Mutating a minibinder against a Bacteroidota iron chaperone

The surface that this binder covers on its target, an iron chaperone from Bacteroidota, is built from strands and neighbouring loops. It offers several aromatic rings and aliphatic side chains, interspersed with polar groups and lysines. All the structures and binding outcomes described here are computed, and none is measured.

The target sequence is: MNKTYKTIDEYIDLQEPRVRSVLERVRKAISKAAPNATETISYAMPTFKYYGYLVHFAVFKNHIGLYPSPDVIVAFEEELKEYKTSKKAVQFLLHKPIPYDLIANITKFRVKQNYDKAKKI

The 71-residue minibinder starts as: QNLSKKILEKIEMVVDMFKDGDFDSIEEVFNFLYQVMKEDNESKKEIRKAFKRLAKLIGEDDVEKYFKIID

Structure prediction before any mutation:
Amino acid sequence: MNKTYKTIDEYIDLQEPRVRSVLERVRKAISKAAPNATETISYAMPTFKYYGYLVHFAVFKNHIGLYPSPDVIVAFEEELKEYKTSKKAVQFLLHKPIPYDLIANITKFRVKQNYDKAKKI
Amino acid sequence: QNLSKKILEKIEMVVDMFKDGDFDSIEEVFNFLYQVMKEDNESKKEIRKAFKRLAKLIGEDDVEKYFKIID
């Protein structure tokens, strides 16, 4: 694959049709939770920024990857126990319901973290 | 050898994704790093350096077979 993505619109448009709706709903859950965040592409992934990186997400063959931060994985341990997680990431399988409300709550937590960090200079 | 802090962060992200099982093959791992570096218009020379570093970090013995992605 030799093409780079310039926008989240472009990223989604280049995916298989079957995942575009899920990707738009993930995007919408994040944007509504972070109304002051900006969209970009970073790490070849859809990215939201608000006083720095907020969250990244991407689609893979069988899952959505959400990359919200190590602090989220710890803070949301109970809510994330049904999902595969690592230090920095959580996976949502495409053949199971995507937890859009959880993604929104994670985003709100990240908004507060970035805001609070930016104001402690 | 000298890789910028920003390139090292990209490599670390790709390594973490590899360990998480995000990729179906080793070639896909290198394709992804290529994509991430082309996003920032990195030179072929810098991408080869990054591929060598990535190969070492994931235990890939023959990085040169993936240089075709760059060339």
């Amino acid at each position: 694959m030799n093409k780079t993505y310039k926008t989240i619109d472009e990223y989604i448009d280049l995916q298989e049709p079957r995942v575009r709706s899920v990707l738009e709903r993930v995007r919408k859950a994040i944007s509504k939770a972070a109304p002051n965040a900006t969209e970009t592409i970073s790490y070849a992934m859809p990215t939201f920024k608000y006083y720095g990186y907020l969250v990244h997400f991407a689609v893979f063959k069988n899952h959505i990857g959400l990359y919200p931060s190590p602090d989220v994985i710890v803070a949301f341990e109970e809510e994330l126990k049904e999902y595969k997680t690592s230090k920095k990431a959580v996976q949502f399988l495409l053949h199971k319901p995507i937890p859009y409300d959880l993604i929104a709550n994670i985003t709100k937590f990240r908004v507060k973290q970035n805001y609070d960090k930016a104001k402690k200079i | 050898q000298n890789l910028s802090k920003k390139i090292l962060e990209k490599i670390e992200m790709v390594v973490d994704m590899f360990k998480d099982g995000d990729f179906d093959s080793i070639e896909e791992v290198f394709n992804f790093l290529y994509q991430v570096m082309k996003e920032d218009n990195e030179s072929k020379k810098e991408i080869r350096k990054a591929f060598k570093r990535l190969a070492k970090l994931i235990g890939e013995d023959d990085v040169e077979k993936y240089f075709k992605i760059i060339d």

On the binder's first helix, M13 and M17 lie against target Y43, F60 and Y67, while E12 and D16 form salt bridges with target K88. Binder D20 and D22 supply hydrogen bonds where that helix gives way to a loop. The second helix covers target I41 to A44 and reaches the target's N-terminal segment. This design is the first running best, and each round mutates whichever binder holds that place.

The first round, V36→I, makes no real difference to predicted complex formation. Valine and isoleucine both rest against target Y43 from the second helix, so the extra carbon finds no new partner. The running best keeps valine.

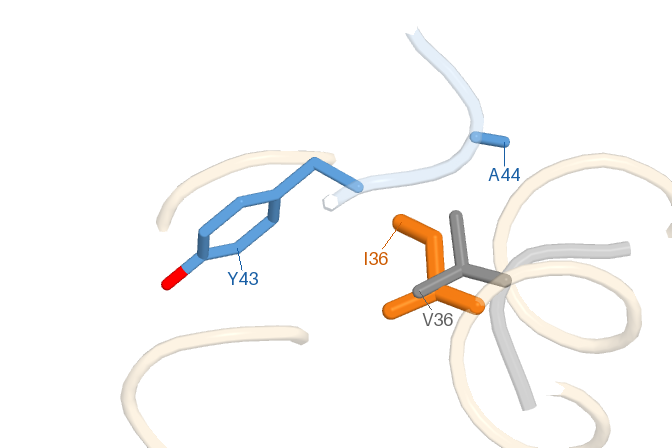
V36→I beside target Y43 and A44, with the old side chain gray, the new one orange and target residues blue. In every panel, a dashed line is a polar contact in that particular model; the text counts only contacts that most of the models share.

After D22→Y, predicted binding deteriorates. The loop aspartate sits against target F60 and hydrogen-bonds to H63, Y67 and Q91. A bulky ring may not fit among them, but the variant cannot be placed reliably on the target, so that remains an inference.

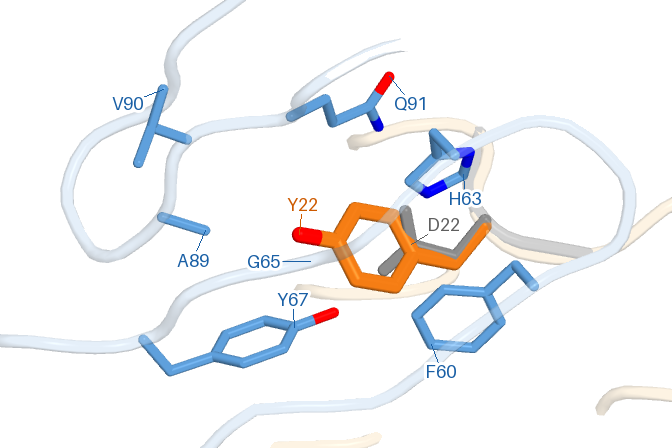
D22→Y, laid onto the earlier design's pose, among target F60, H63, Y67 and Q91.

In this model, D24→Y appears to leave the binder worse at binding. The aspartate, in the same loop, only grazes target K61, and the variant has no trustworthy bound position. Losing a negative charge near the lysine could matter, though so slight a contact explains little.

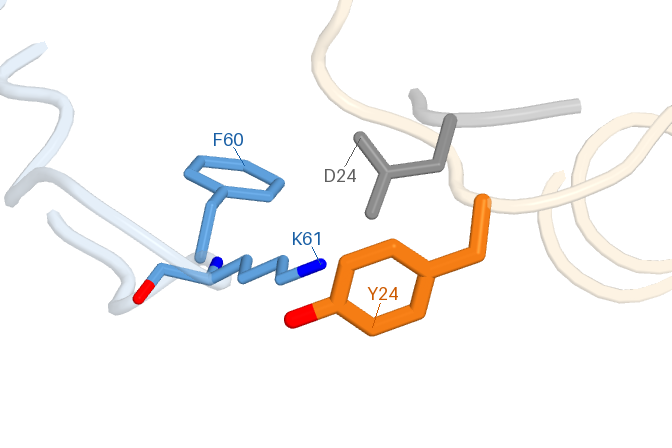
D24→Y near target F60 and K61.

The computed verdict on Y34→W is improved binding. On the second helix, tyrosine only brushes target M1 and N2, whereas tryptophan lies against N2 and T4. The larger indole probably turns a glancing approach to the target's N-terminus into useful packing. W34 is carried forward.

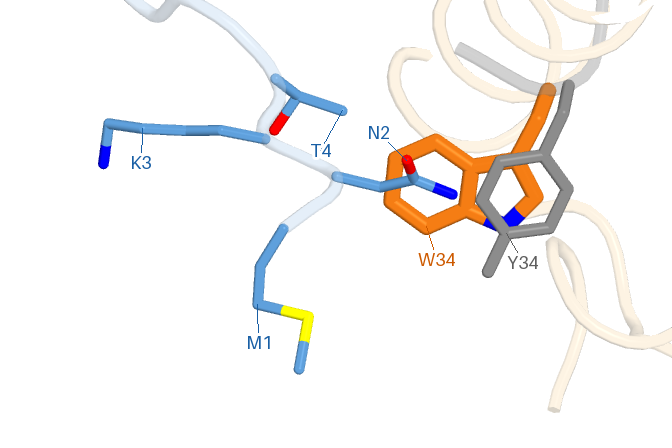
Y34→W alongside target M1, N2, K3 and T4.

When D22→S + Q35→K is applied, binding is expected to strengthen greatly. Serine stays against target F60 but gives up the aspartate's hydrogen bonds to H63, Y67 and Q91. On the second helix, the glutamine's hydrogen bond to the target K3 backbone is replaced by one from lysine to target Y5. Binder D20 also exchanges a bond to target S86 for a further one to Q91. This round cannot divide the credit, and both mutations enter the running best.

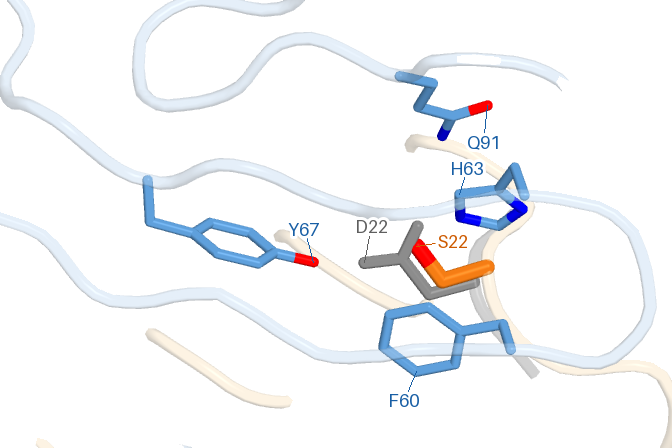
D22→S among target F60, H63, Y67 and Q91.

For M17→A + F23→S, the predicted consequence is a large loss in complex formation. Binder M17 covers target F60 and Y67, and F23 meets F60 from the loop. Shrinking both presumably strips hydrophobic cover from those rings, although the variant's placement is uncertain and neither mutation can be blamed alone.

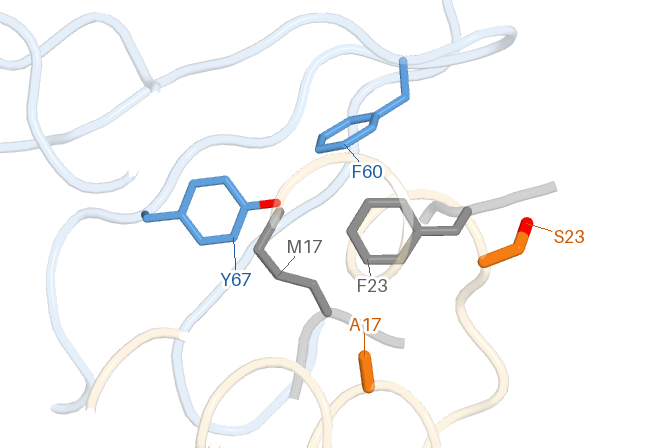
M17→A + F23→S, laid onto the earlier design's pose, with target F60 and Y67.

Modelled binding after E12→R remains comparable. The salt bridge from the first helix to target K88 disappears, and arginine finds no lasting partner. Binder K35 also shifts from hydrogen bonding to packing against target Y5. The charge reversal may be tolerated because binder D16 still pairs with K88. E12 stays.

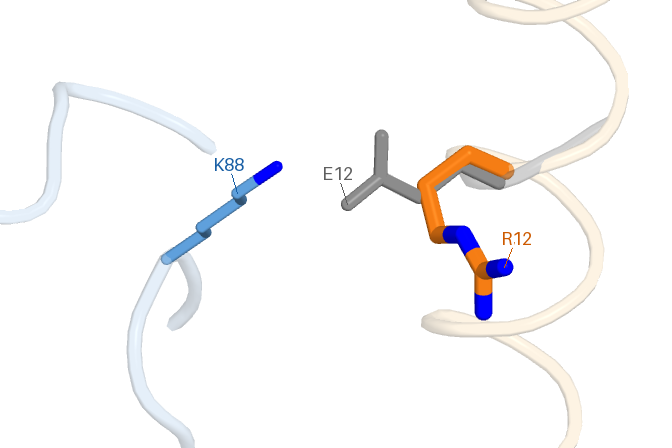
E12→R near target K88.

E12→D appears to leave the modelled binder no better or worse at binding. Aspartate keeps the charge but loses the salt bridge to target K88, probably because it is too short. That bridge again looks dispensable, and the running best is unchanged.

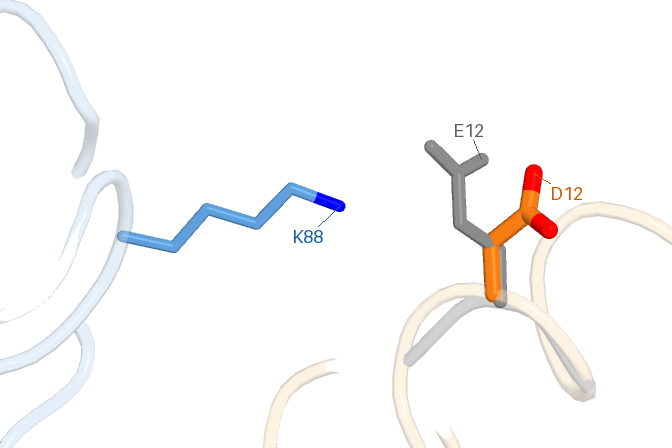
E12→D near target K88.

The verdict on E39→V is worsened predicted binding. From the second helix, glutamate lies along target I41 and S42 and hydrogen-bonds to the backbone of Y43 and A44. Valine only skims T4, Y5 and I41, apparently too little to repay those bonds. Binder V36 gains contact with target A44, but the E12 salt bridge and the K35 hydrogen bond are lost.

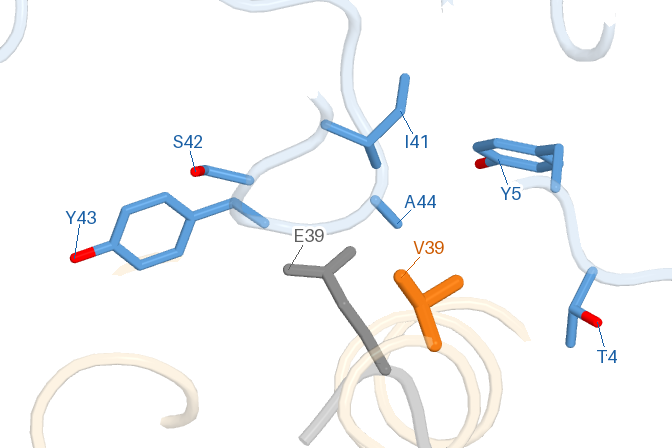
E39→V with target T4, Y5 and I41 to A44.

With E12→Q, binding is expected to persist unchanged. The neutral amide forfeits the salt bridge to target K88 and makes no stable contact, while binder K35 trades its hydrogen bond to target Y5 for packing. Positive, negative and neutral replacements all fare alike here, and glutamate remains.

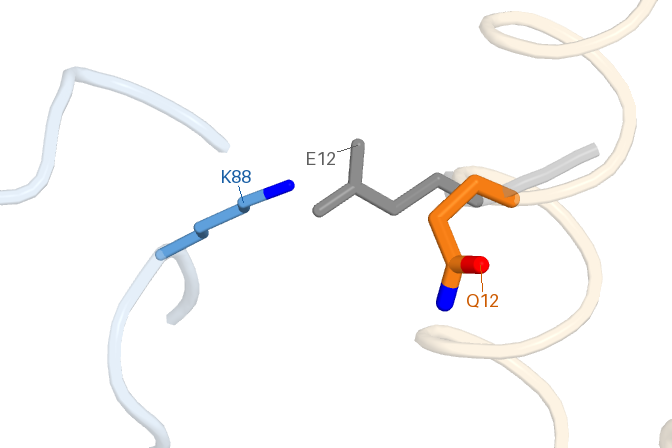
E12→Q near target K88.

V36→N + E39→T brings a large loss in predicted complex formation. Asparagine touches target Y43 and A44, but threonine scarcely reaches T4 and Y5 and lacks the glutamate's bonds to the target backbone. Binder K38 picks up target T4, while the E12 salt bridge, the K35 hydrogen bond and the contact of M13 with target Y67 all go. Poorly satisfied polar groups may be the cost, though the two mutations cannot be separated.

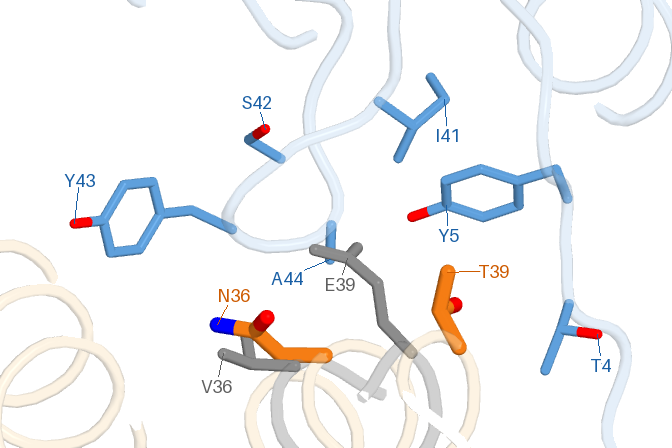
V36→N + E39→T with target T4, Y5 and I41 to A44.

After E39→I, predicted binding improves. Isoleucine also gives up the backbone hydrogen bonds, but it nestles against target T4, Y5, I41 and A44. One carbon larger than valine, it seems to fill a site that the shorter side chains only approach. Elsewhere, binder D16 settles against target K88 and binder N31 against target N2, K35 switches from hydrogen bonding to packing at target Y5, and M13 leaves target Y67. I39 joins the running best.

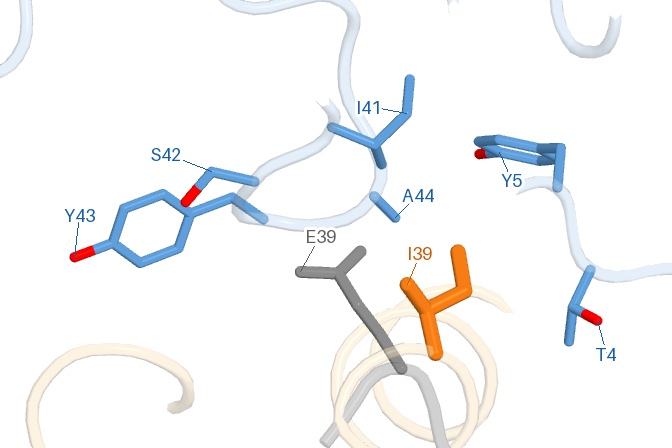
E39→I with target T4, Y5 and I41 to A44.

In the model, the reversion S22→D leaves the binder worse at binding. Aspartate keeps the contact with target F60 and recovers its hydrogen bonds to H63, Y67 and Q91, and binder D20 regains target S86. Perhaps removing water from a carboxylate costs more than these bonds return. This single change shows that serine is preferred in its own right, at least in this background.

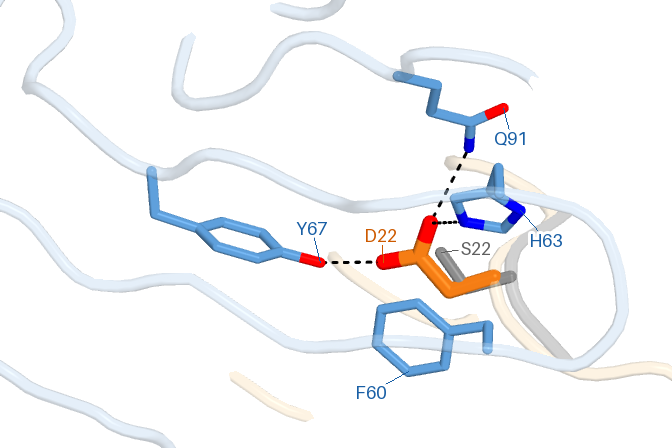
S22→D among target F60, H63, Y67 and Q91.

For N31→T, the computed verdict is steady binding. On the second helix, asparagine both touches and hydrogen-bonds to target N2, which threonine hardly reaches. Binder K35 also loses contact with target A44. These interactions seem to contribute little, and the running best retains N31.

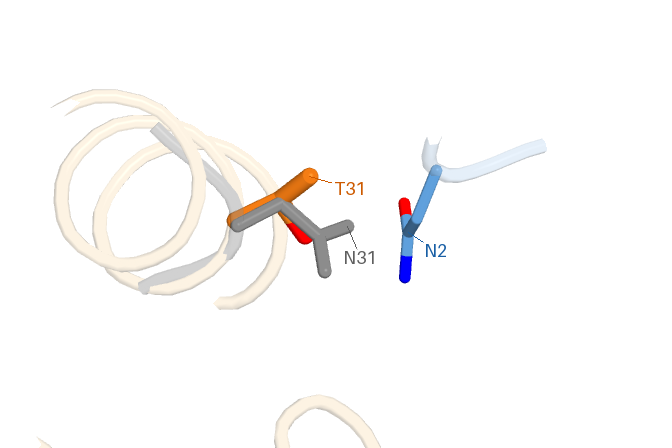
N31→T beside target N2.

When V36→A is applied, predicted binding holds about level. Alanine keeps target Y43 but loses A44, and binder N31 lets go of target N2. Meanwhile binder M13 and M17 both reach target M45, which may compensate for the smaller side chain. V36 stays.

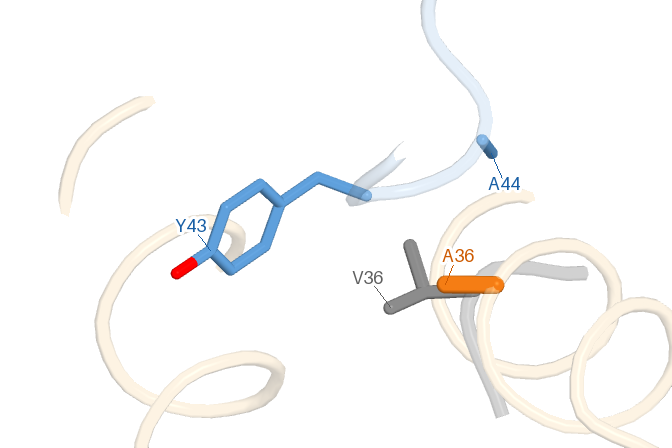
V36→A beside target Y43 and A44.

The predicted consequence of S22→D + Y66→F is a loss in complex formation. Aspartate presses against target F60 and H63 and restores its hydrogen bonds, while binder D20 regains target S86 and M13 regains target Y67. Binder position 66, on the fourth helix, makes no persistent contact with either ring in place. Since aspartate is unfavorable alone, it is the likelier cause.

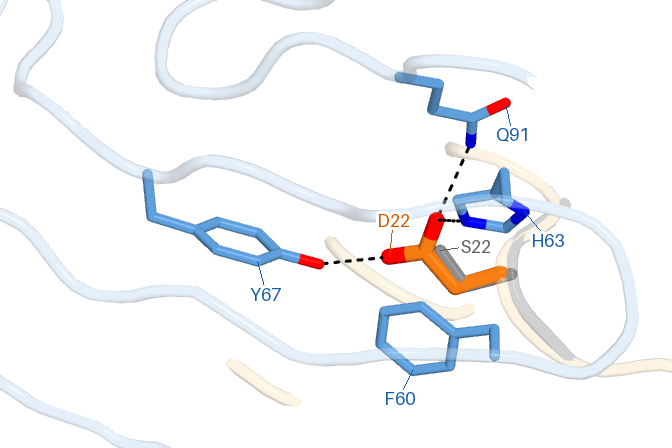
S22→D with target F60, H63, Y67 and Q91.

Modelled binding after S22→D + D61→K deteriorates. Binder position 61 lies in a loop and does not engage the target with either charge. D22 and D20 recover the same hydrogen bonds as before, while binder D16 and F23 lose their packing against target K88 and F60, respectively. Again the aspartate at 22 is the main suspect.

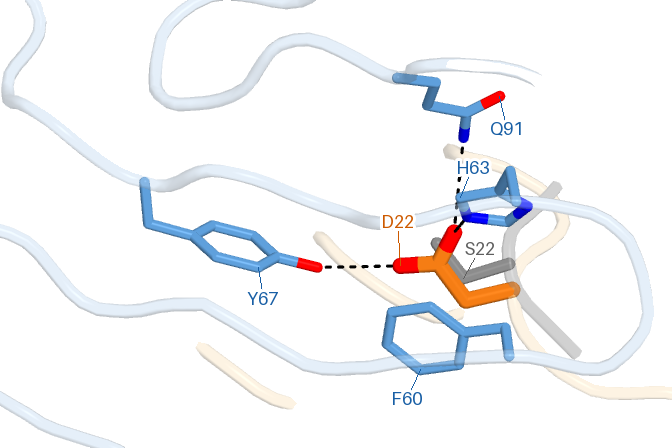
S22→D beside target F60, H63, Y67 and Q91.

In this model, S22→M appears to leave the binder far worse at binding. Methionine extends beyond target F60 to touch H63, Y67 and Q91. Binder D20 gains its bond to target S86 but loses a backbone hydrogen bond to K84, and binder D16 and N31 lose packing against target K88 and N2. Methionine is uncharged, so crowding may be the problem shared by the larger residues tried here.

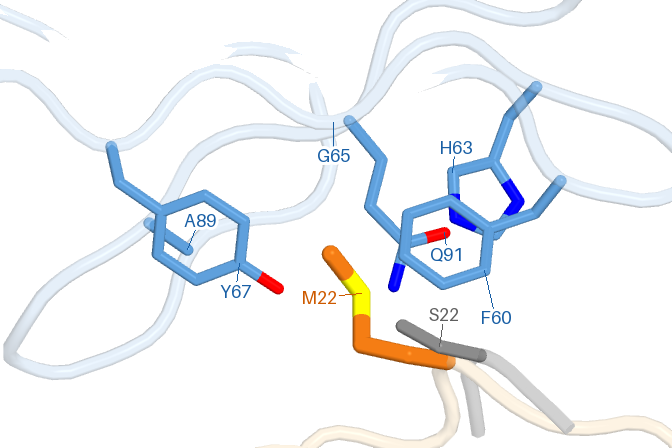
S22→M among target F60, H63, G65, Y67, A89 and Q91.

The verdict on W34→N is worsened predicted binding. The indole spans target N2 and T4, whereas asparagine just brushes N2. Binder N31 also loses its hold on N2, and F23 parts from target F60. Together with the earlier tyrosine, this suggests that the position benefits from a broad ring surface.

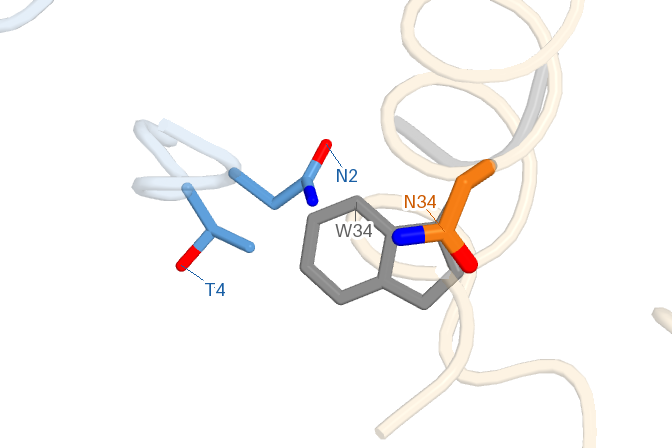
W34→N beside target N2 and T4.

The best design overall is the one established by E39→I, carrying D22→S + Y34→W + Q35→K + E39→I. It is predicted to bind far better than the starting design, and its interface is modelled with confidence.

Its sequence is: QNLSKKILEKIEMVVDMFKDGSFDSIEEVFNFLWKVMKIDNESKKEIRKAFKRLAKLIGEDDVEKYFKIID

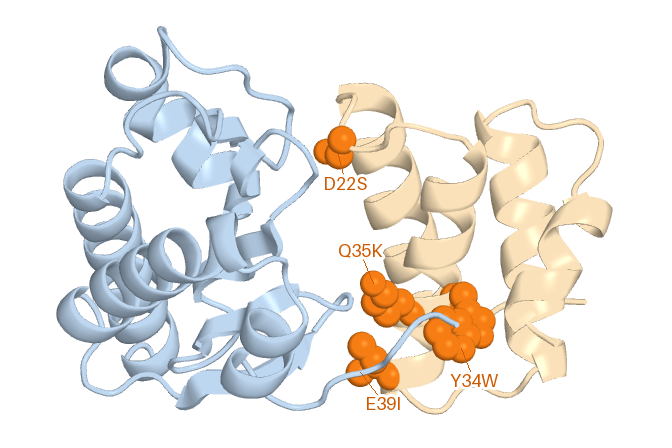
The whole final complex, with the target pale blue, the binder pale orange and the side chains that differ from the start as orange spheres.

The predictions favor a binder that fits closely against two neighbouring parts of this target. At the N-terminal segment and the stretch from I41 to A44, they favor tryptophan at binder position 34, across target N2 and T4, and isoleucine at 39, against T4, Y5, I41 and A44. Size appears to matter as well as hydrophobicity, since valine at 39 fares worse than glutamate. Binder F32 and K35 add cover over target A44, and K35 also meets Y5, although the lysine's own contribution is never isolated.

Around target F60 and Y67, the predictions favor keeping the hydrophobic pair M17 and F23, with a small, neutral serine at 22. The favored design also retains D20, bonded to target K84 and Q91, and D16, paired with K88, though neither is tested by mutation. Binder positions 12, 31 and 36 tolerate the single replacements tried.

The changes to avoid, by these predictions, are aspartate or bulky residues at 22, tyrosine at 24, shrinking 17 and 23 together, and short side chains at 34 or 39. Extra hydrogen bonds are no guarantee of better predicted binding on this surface: at both 22 and 39, the favored residue makes fewer than the one it replaces.